# Designing a minibinder against a DUF695 protein

The target was a DUF695 domain-containing protein from Bacteroidota.

Target sequence: MELRIELAPQLEIAEQRYPEILNLILEYTKFIDENGDEDGKEYENLIHKLHLLTNKELSKFNLWEYWEEEGAEVLAFRISLPDPLKSDQFSKEELTEVIRRLKTFEAGTAEGFKEHFKYYLADYYHQLLALNFKKYTYQLFNRQKDKKGNYFEYSVEEISEKISPGH

Starting binder: PFKKYTLEEYLERAQKKLAEHLDILKNEGEGMMRVAVIRLKLKIEHIQSEIAETIEKIKAEAAQ

Every structure and binding outcome here came from prediction, and none was measured.

## Helix 2 and the target's tyrosines and glutamates

The first mutant put alanine in place of Leu42, a residue on the binder's helix 2 that only grazed the target's Tyr119 and Tyr120. With this mutation, predicted binding went down sharply, and the starting design remained the reference, the best design so far. The mutant could not be placed on the target with confidence. Leucine's light contacts hardly explain such a loss, though a longer side chain may be needed here to fill space or support the helix.

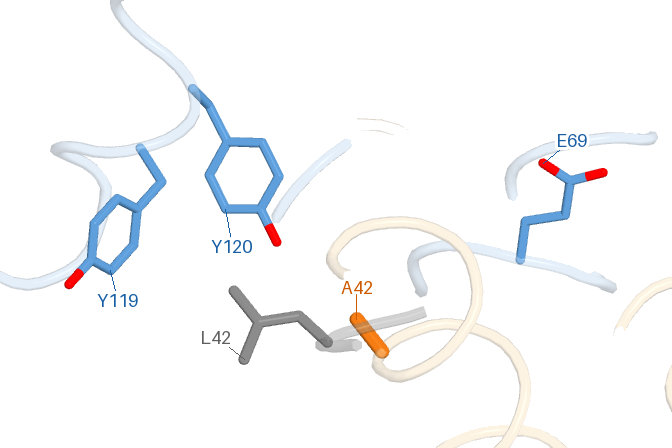
Alanine in place of Leu42, overlaid on the reference pose, with the old side chain gray, the new one orange and the target's Glu69, Tyr119 and Tyr120 blue. Here and below, any dashes link polar atoms that lie close in one sampled model; only those that persist from model to model count as bonds in the text.

The binder's Lys43 lay against the target's Glu69 and Glu70, forming a salt bridge with Glu69. Leucine was modeled in its place, and it appeared to impair binding severely, so the lysine stayed. No reliable bound arrangement emerged. This target loop is rich in glutamate, and a hydrocarbon side chain was probably a poor substitute for a positive charge.

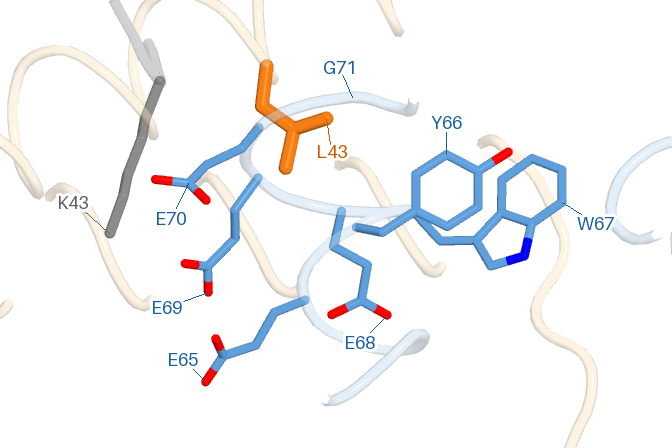
Leucine in place of Lys43, overlaid on the reference pose beside the target loop from Glu65 to Gly71.

## Around the target's Trp67

Next came lysine in place of Tyr10, a helix 1 residue that hydrogen-bonded to the target's Asp33. All told, this mutant was predicted to bind more strongly, and it became the reference. Lys10 formed a salt bridge with Asp33 and rested against the target's Trp67. The binder's Tyr5 also settled onto target residues Glu65 and Trp67, while its Pro1 and Phe2 let go of the target's Glu38. A flexible side chain may suit this spot better than an aromatic ring, so the gain need not have come from the charge.

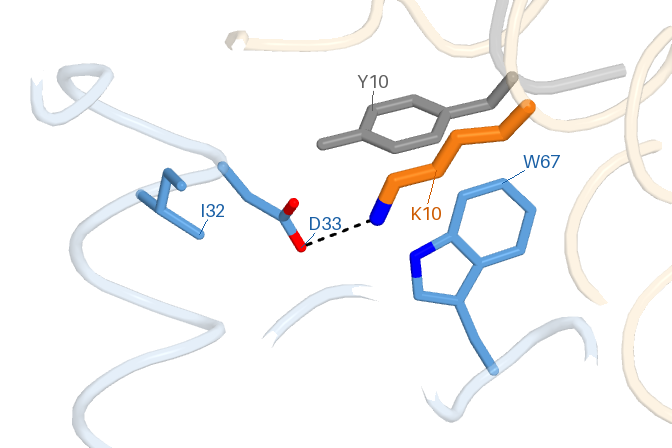
Lysine in place of Tyr10, with the target's Ile32, Asp33 and Trp67.

On helix 2, Glu50 leaned on the target's Trp67. The bottom line on arginine in place of Glu50: predicted binding was unaffected, and the reference stood. Arg50 touched the same ring. The binder's Arg13 and Ala14 gained contacts with the target's Glu68 and Trp67, respectively, while Tyr5 lost its hold on that loop. The sign of the charge seemed to matter little here.

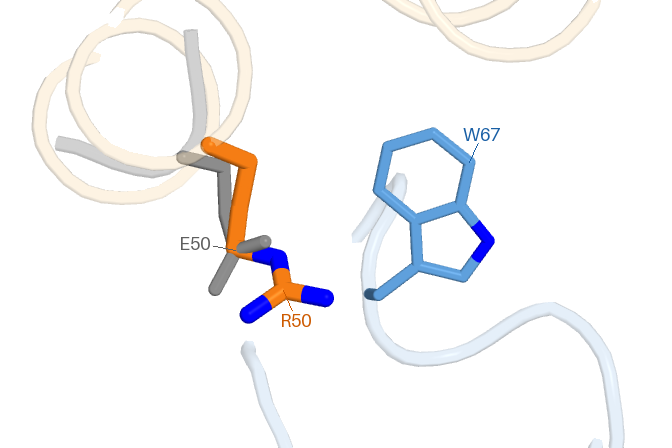
Arginine in place of Glu50, beside the target's Trp67.

The binder's His46 hydrogen-bonded to the backbone of the target's Trp67 and sat against Glu70 and Gly71. With tyrosine in place of His46, computed affinity stayed level with the reference, which was retained. Tyrosine preserved those interactions and added packing against Trp67 and Glu69, but the binder's Lys43 lost its salt bridge to Glu69. The gains and losses may have canceled.

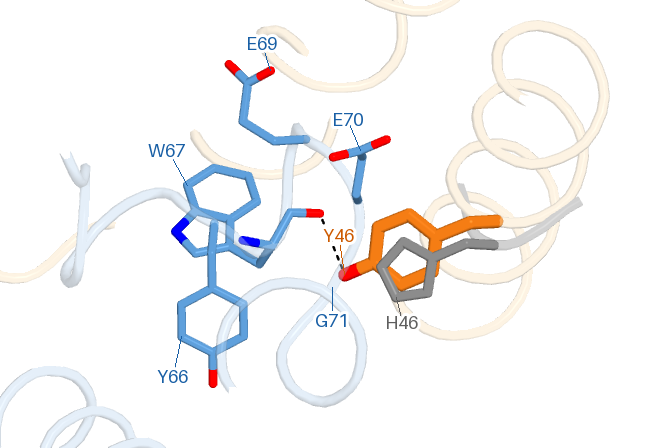
Tyrosine in place of His46, with the target's Tyr66, Trp67, Glu69, Glu70 and Gly71.

## The turn between the helices and the Asp33 contact

A double mutant put glutamine in place of Glu30 and alanine in place of Gly31, at the end of helix 1. Glu30 had rested on the target's Tyr151, while Gly31 had only brushed Arg143 and Tyr151. When both mutations were made, predicted binding went down steeply, and neither was kept.

Gln30 scarcely reached the target's Asn142, while Ala31 met Phe141 and made a backbone hydrogen bond to Asn142. Farther away, the binder's Tyr5 lost the target's Glu65 and Trp67. Glycine allows backbone shapes that alanine disfavors, so its loss may have shifted the turn, but neither mutation was tested alone.

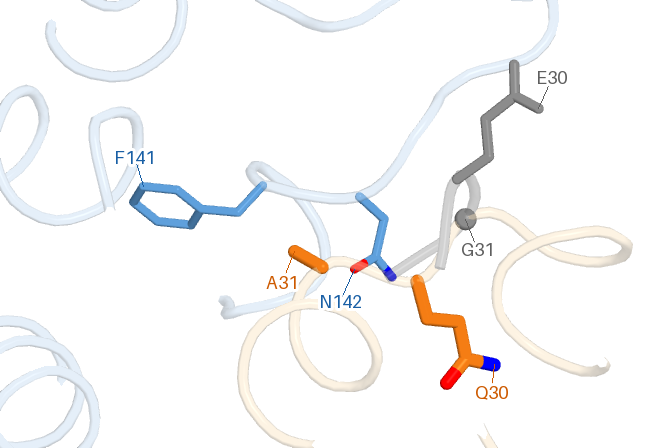
Glutamine in place of Glu30 and alanine in place of Gly31, near the target's Phe141 and Asn142, with the old binder overlaid on the new pose.

Proline in place of Glu30 changed the binder residue resting on the target's Tyr151 and left Gly31 intact. As modeled, it appeared to enhance binding, and this mutant became the reference. Pro30 stayed against Tyr151, and its backbone hydrogen-bonded to the target's Arg143. Proline's rigid ring may have held the end of the helix in a shape suited to that bond.

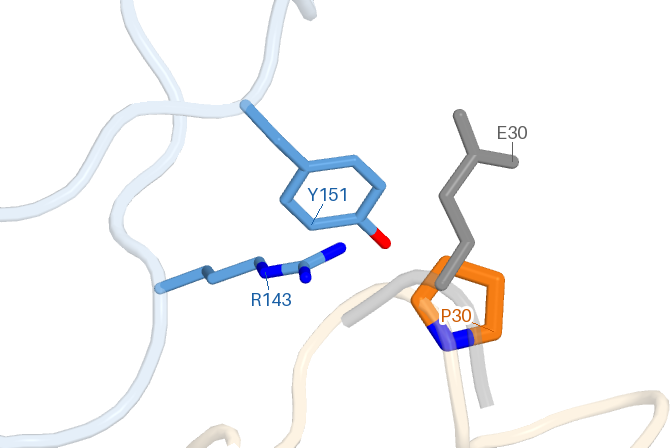
Proline in place of Glu30, with the target's Arg143 and Tyr151.

Back along helix 1, Lys10 paired with the target's Asp33 and touched Trp67. Overall, the mutant with phenylalanine in place of Lys10 was predicted to bind more weakly, and it was set aside. Phe10 made only glancing contact with Asp33. The binder's Phe2 lost the target's Gly40, and its Tyr5 no longer packed against Trp64 or Trp67. As with the original tyrosine, a stiff aromatic ring seemed an awkward fit.

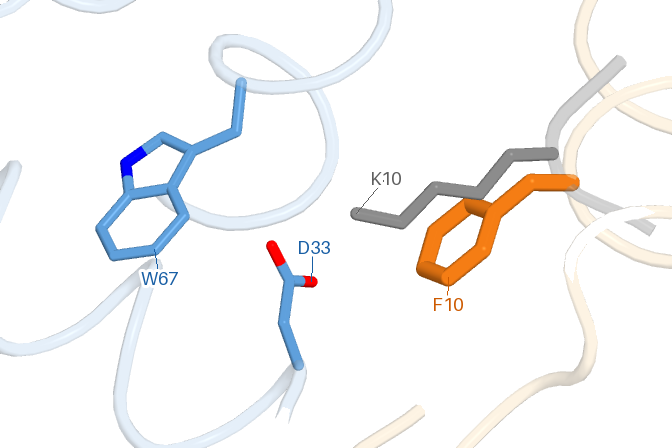
Phenylalanine in place of Lys10, with the target's Asp33 and Trp67.

In the loop between the binder's helices, Met33 nestled against the target's His126, Tyr138 and Phe141, with a backbone hydrogen bond to Asn142. The verdict on alanine in place of Met33: no real change in predicted binding, and no new reference. Ala33 kept Phe141 and the backbone bond but fell short of His126 and Tyr138, while some contacts shifted around the binder's Lys4, Tyr5 and His46. Methionine's extra reach apparently contributed little.

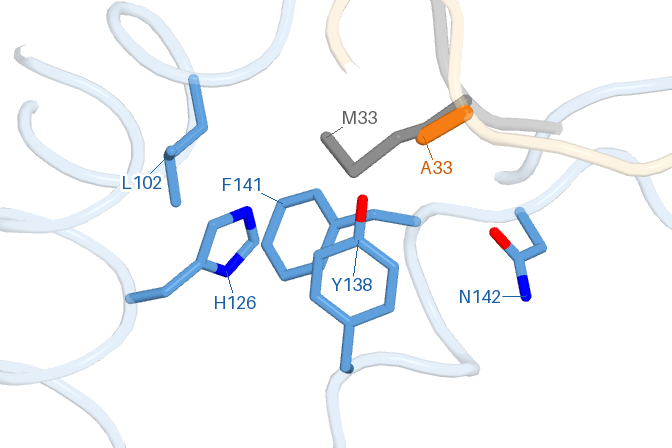
Alanine in place of Met33, with the target's Leu102, His126, Tyr138, Phe141 and Asn142.

Another mutant combined glutamine in place of that same Met33 with glutamine in place of Arg39. On helix 2, Arg39 had formed salt bridges with the target's Glu70 and Asp123 and lain against Tyr119 and Tyr120, close to the like charge of the target's Arg78. For this pair, predicted affinity rose relative to the reference, and both mutations were carried forward.

Gln33 hydrogen-bonded to the target's His126, Tyr138 and Asn142 and stayed against Phe141. Gln39 gave up the salt bridges, bonded to the backbone of Tyr119 and still touched Tyr120. New polar contacts, relief from repulsion by Arg78, or both could explain the gain, so neither mutation can take the credit alone.

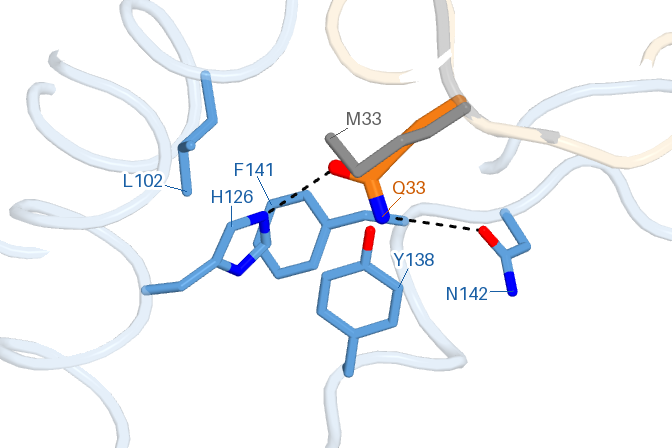
Glutamine in place of Met33, with the target's Leu102, His126, Tyr138, Phe141 and Asn142.

Leucine in place of Lys10 again changed the binder's partner for target residues Asp33 and Trp67. With this mutation, predicted binding stayed put, and lysine was retained. Leu10 made no lasting target contact, though the binder's His21 and Gln39 gained hydrogen bonds to the target's Glu69 and Asp123, respectively. The salt bridge thus looked dispensable, and avoiding an aromatic ring best explained the results at position 10.

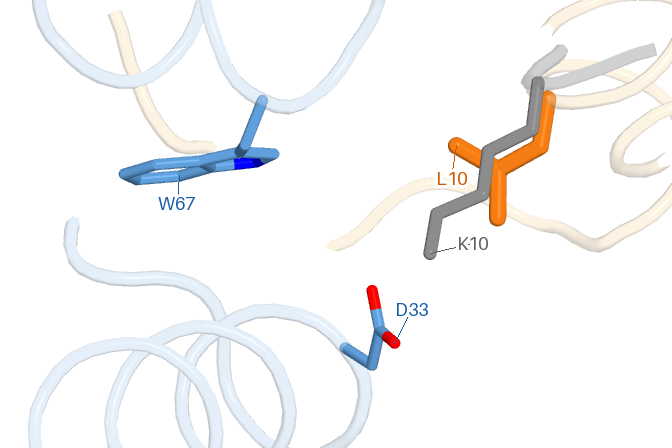
Leucine in place of Lys10, with the target's Asp33 and Trp67.

## The N-terminal loop and the helix faces

Lys3, in the binder's opening loop, only skimmed the target's Ile32 and Trp64. Glutamate was modeled in its place and appeared to leave binding unaffected, so it was not adopted. Glu3 just brushed Trp64, and the binder's Gln39 gained a hydrogen bond to the target's Asp123. Position 3 was probably too peripheral for its charge to count.

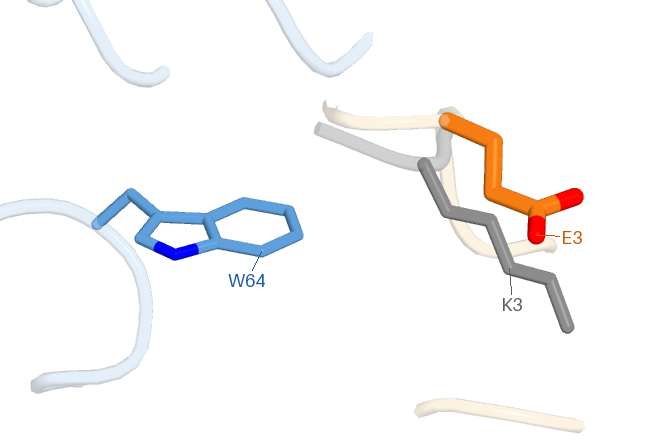
Glutamate in place of Lys3, beside the target's Trp64.

Its neighbor Phe2 made a backbone hydrogen bond with the target's Asp37 and sat among Asp37, Gly40, Tyr43 and Trp64. All told, the mutant with valine in place of Phe2 was predicted to bind no differently, and the reference held. Val2 packed only against Trp64, but its backbone bonded to both Asp37 and Glu38. Backbone pairing may have made up for the smaller side chain.

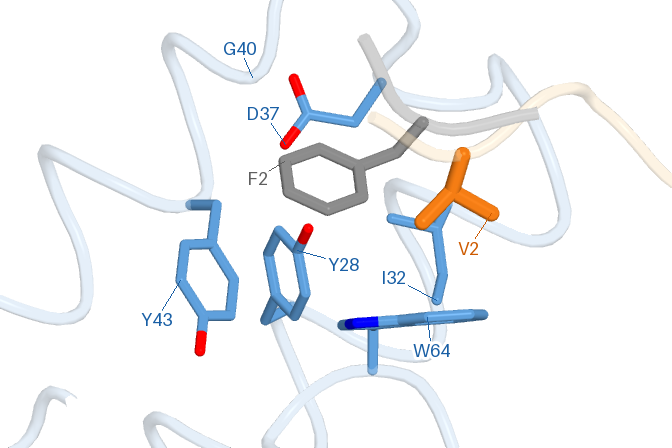
Valine in place of Phe2, with the target's Tyr28, Ile32, Asp37, Gly40, Tyr43 and Trp64.

Tyrosine in place of Glu50 revisited the helix 2 contact with the target's Trp67. The bottom line: predicted binding was unchanged, and glutamate stayed. Tyr50 also lay against Trp67, and the bond from the binder's Gln39 to the target's Asp123 appeared again. Acidic, basic and aromatic side chains all served here, suggesting an undemanding contact.

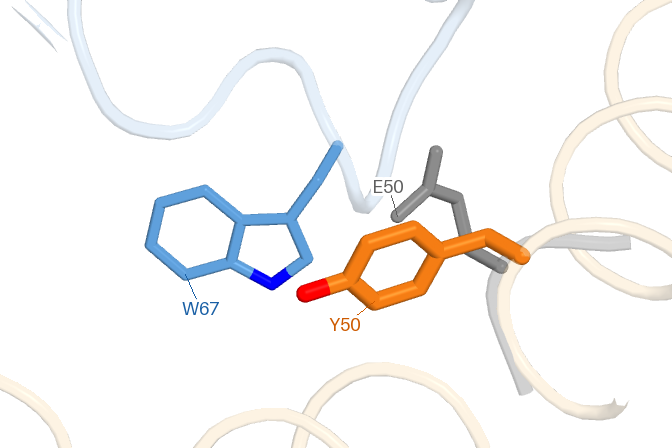
Tyrosine in place of Glu50, beside the target's Trp67.

On helix 1, Ala14 hardly reached the target's Trp67 and Glu68. With leucine in place of Ala14, computed affinity stayed level with the reference, which was kept. Leu14 packed against both residues, but the binder's Arg13 lost its packing against Glu68. One contact may simply have replaced another.

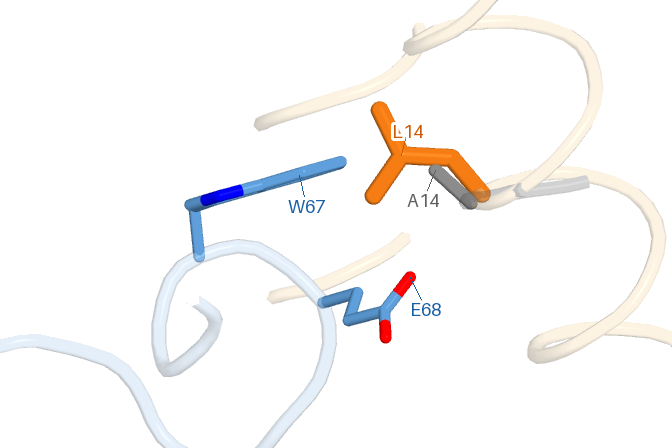
Leucine in place of Ala14, with the target's Trp67 and Glu68.

In the reference, the binder's Leu42 now rested on the target's Tyr120. When lysine was put in place of Leu42, predicted binding held steady, and leucine remained. Lys42 lay against Tyr119 instead, and the binder's Arg34 came near the like-charged Arg143 of the target. Lysine's long hydrocarbon stem probably supplied bulk that alanine had lacked, although alanine was tested in an earlier design.

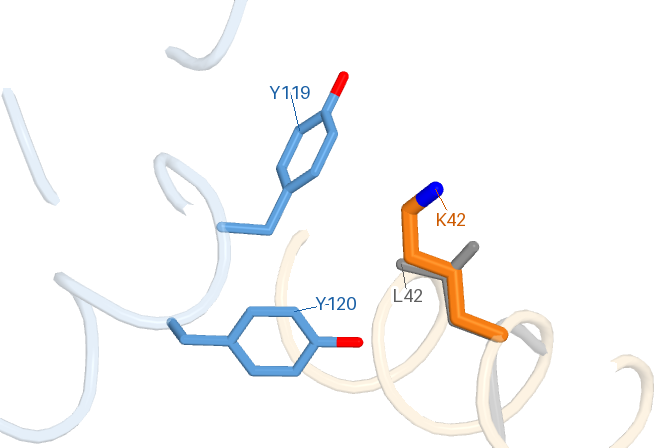
Lysine in place of Leu42, with the target's Tyr119 and Tyr120.

## The whole interface

The best design carried lysine in place of Tyr10, proline in place of Glu30, and glutamine in place of both Met33 and Arg39. It was predicted to bind far better than the starting binder, with a confidently modeled interface.

Final sequence: PFKKYTLEEKLERAQKKLAEHLDILKNEGPGMQRVAVIQLKLKIEHIQSEIAETIEKIKAEAAQ

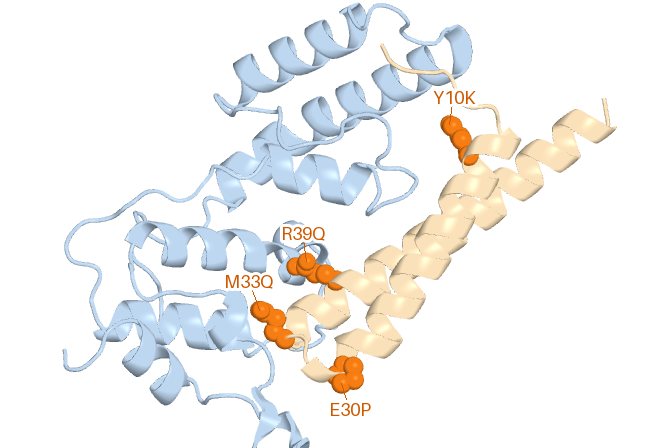
The final complex, with the target pale blue, the binder pale orange and the side chains that differ from the start as orange spheres.

The predictions favored a binder that met the target's acidic loop with positive charge. Lys43 was the clearest case, while the binder's Arg13 and Lys17 formed further salt bridges there but were never mutated. Along helix 2, Val35, Ile38 and Leu42 covered the target's aromatic patch of Phe105, Tyr119 and Tyr120, and position 42 appeared to need a side chain with some length. Near the target's Asp33, binder position 10 did best with a non-aromatic residue, either lysine or leucine.

At the binder's turn, the models favored proline at 30 followed by glycine at 31, both bonding through their backbones to the target's Arg143. Glutamines at binder positions 33 and 39 were favored as a pair, offering neutral hydrogen-bonding groups. Positions 2, 3, 14, 46 and 50 tolerated the replacements tried, and extra contacts there brought no predicted gain.

The changes to avoid, by these predictions, were shrinking Leu42 to alanine, swapping Lys43 for leucine, placing an aromatic ring at position 10, and combining glutamine at 30 with alanine at 31.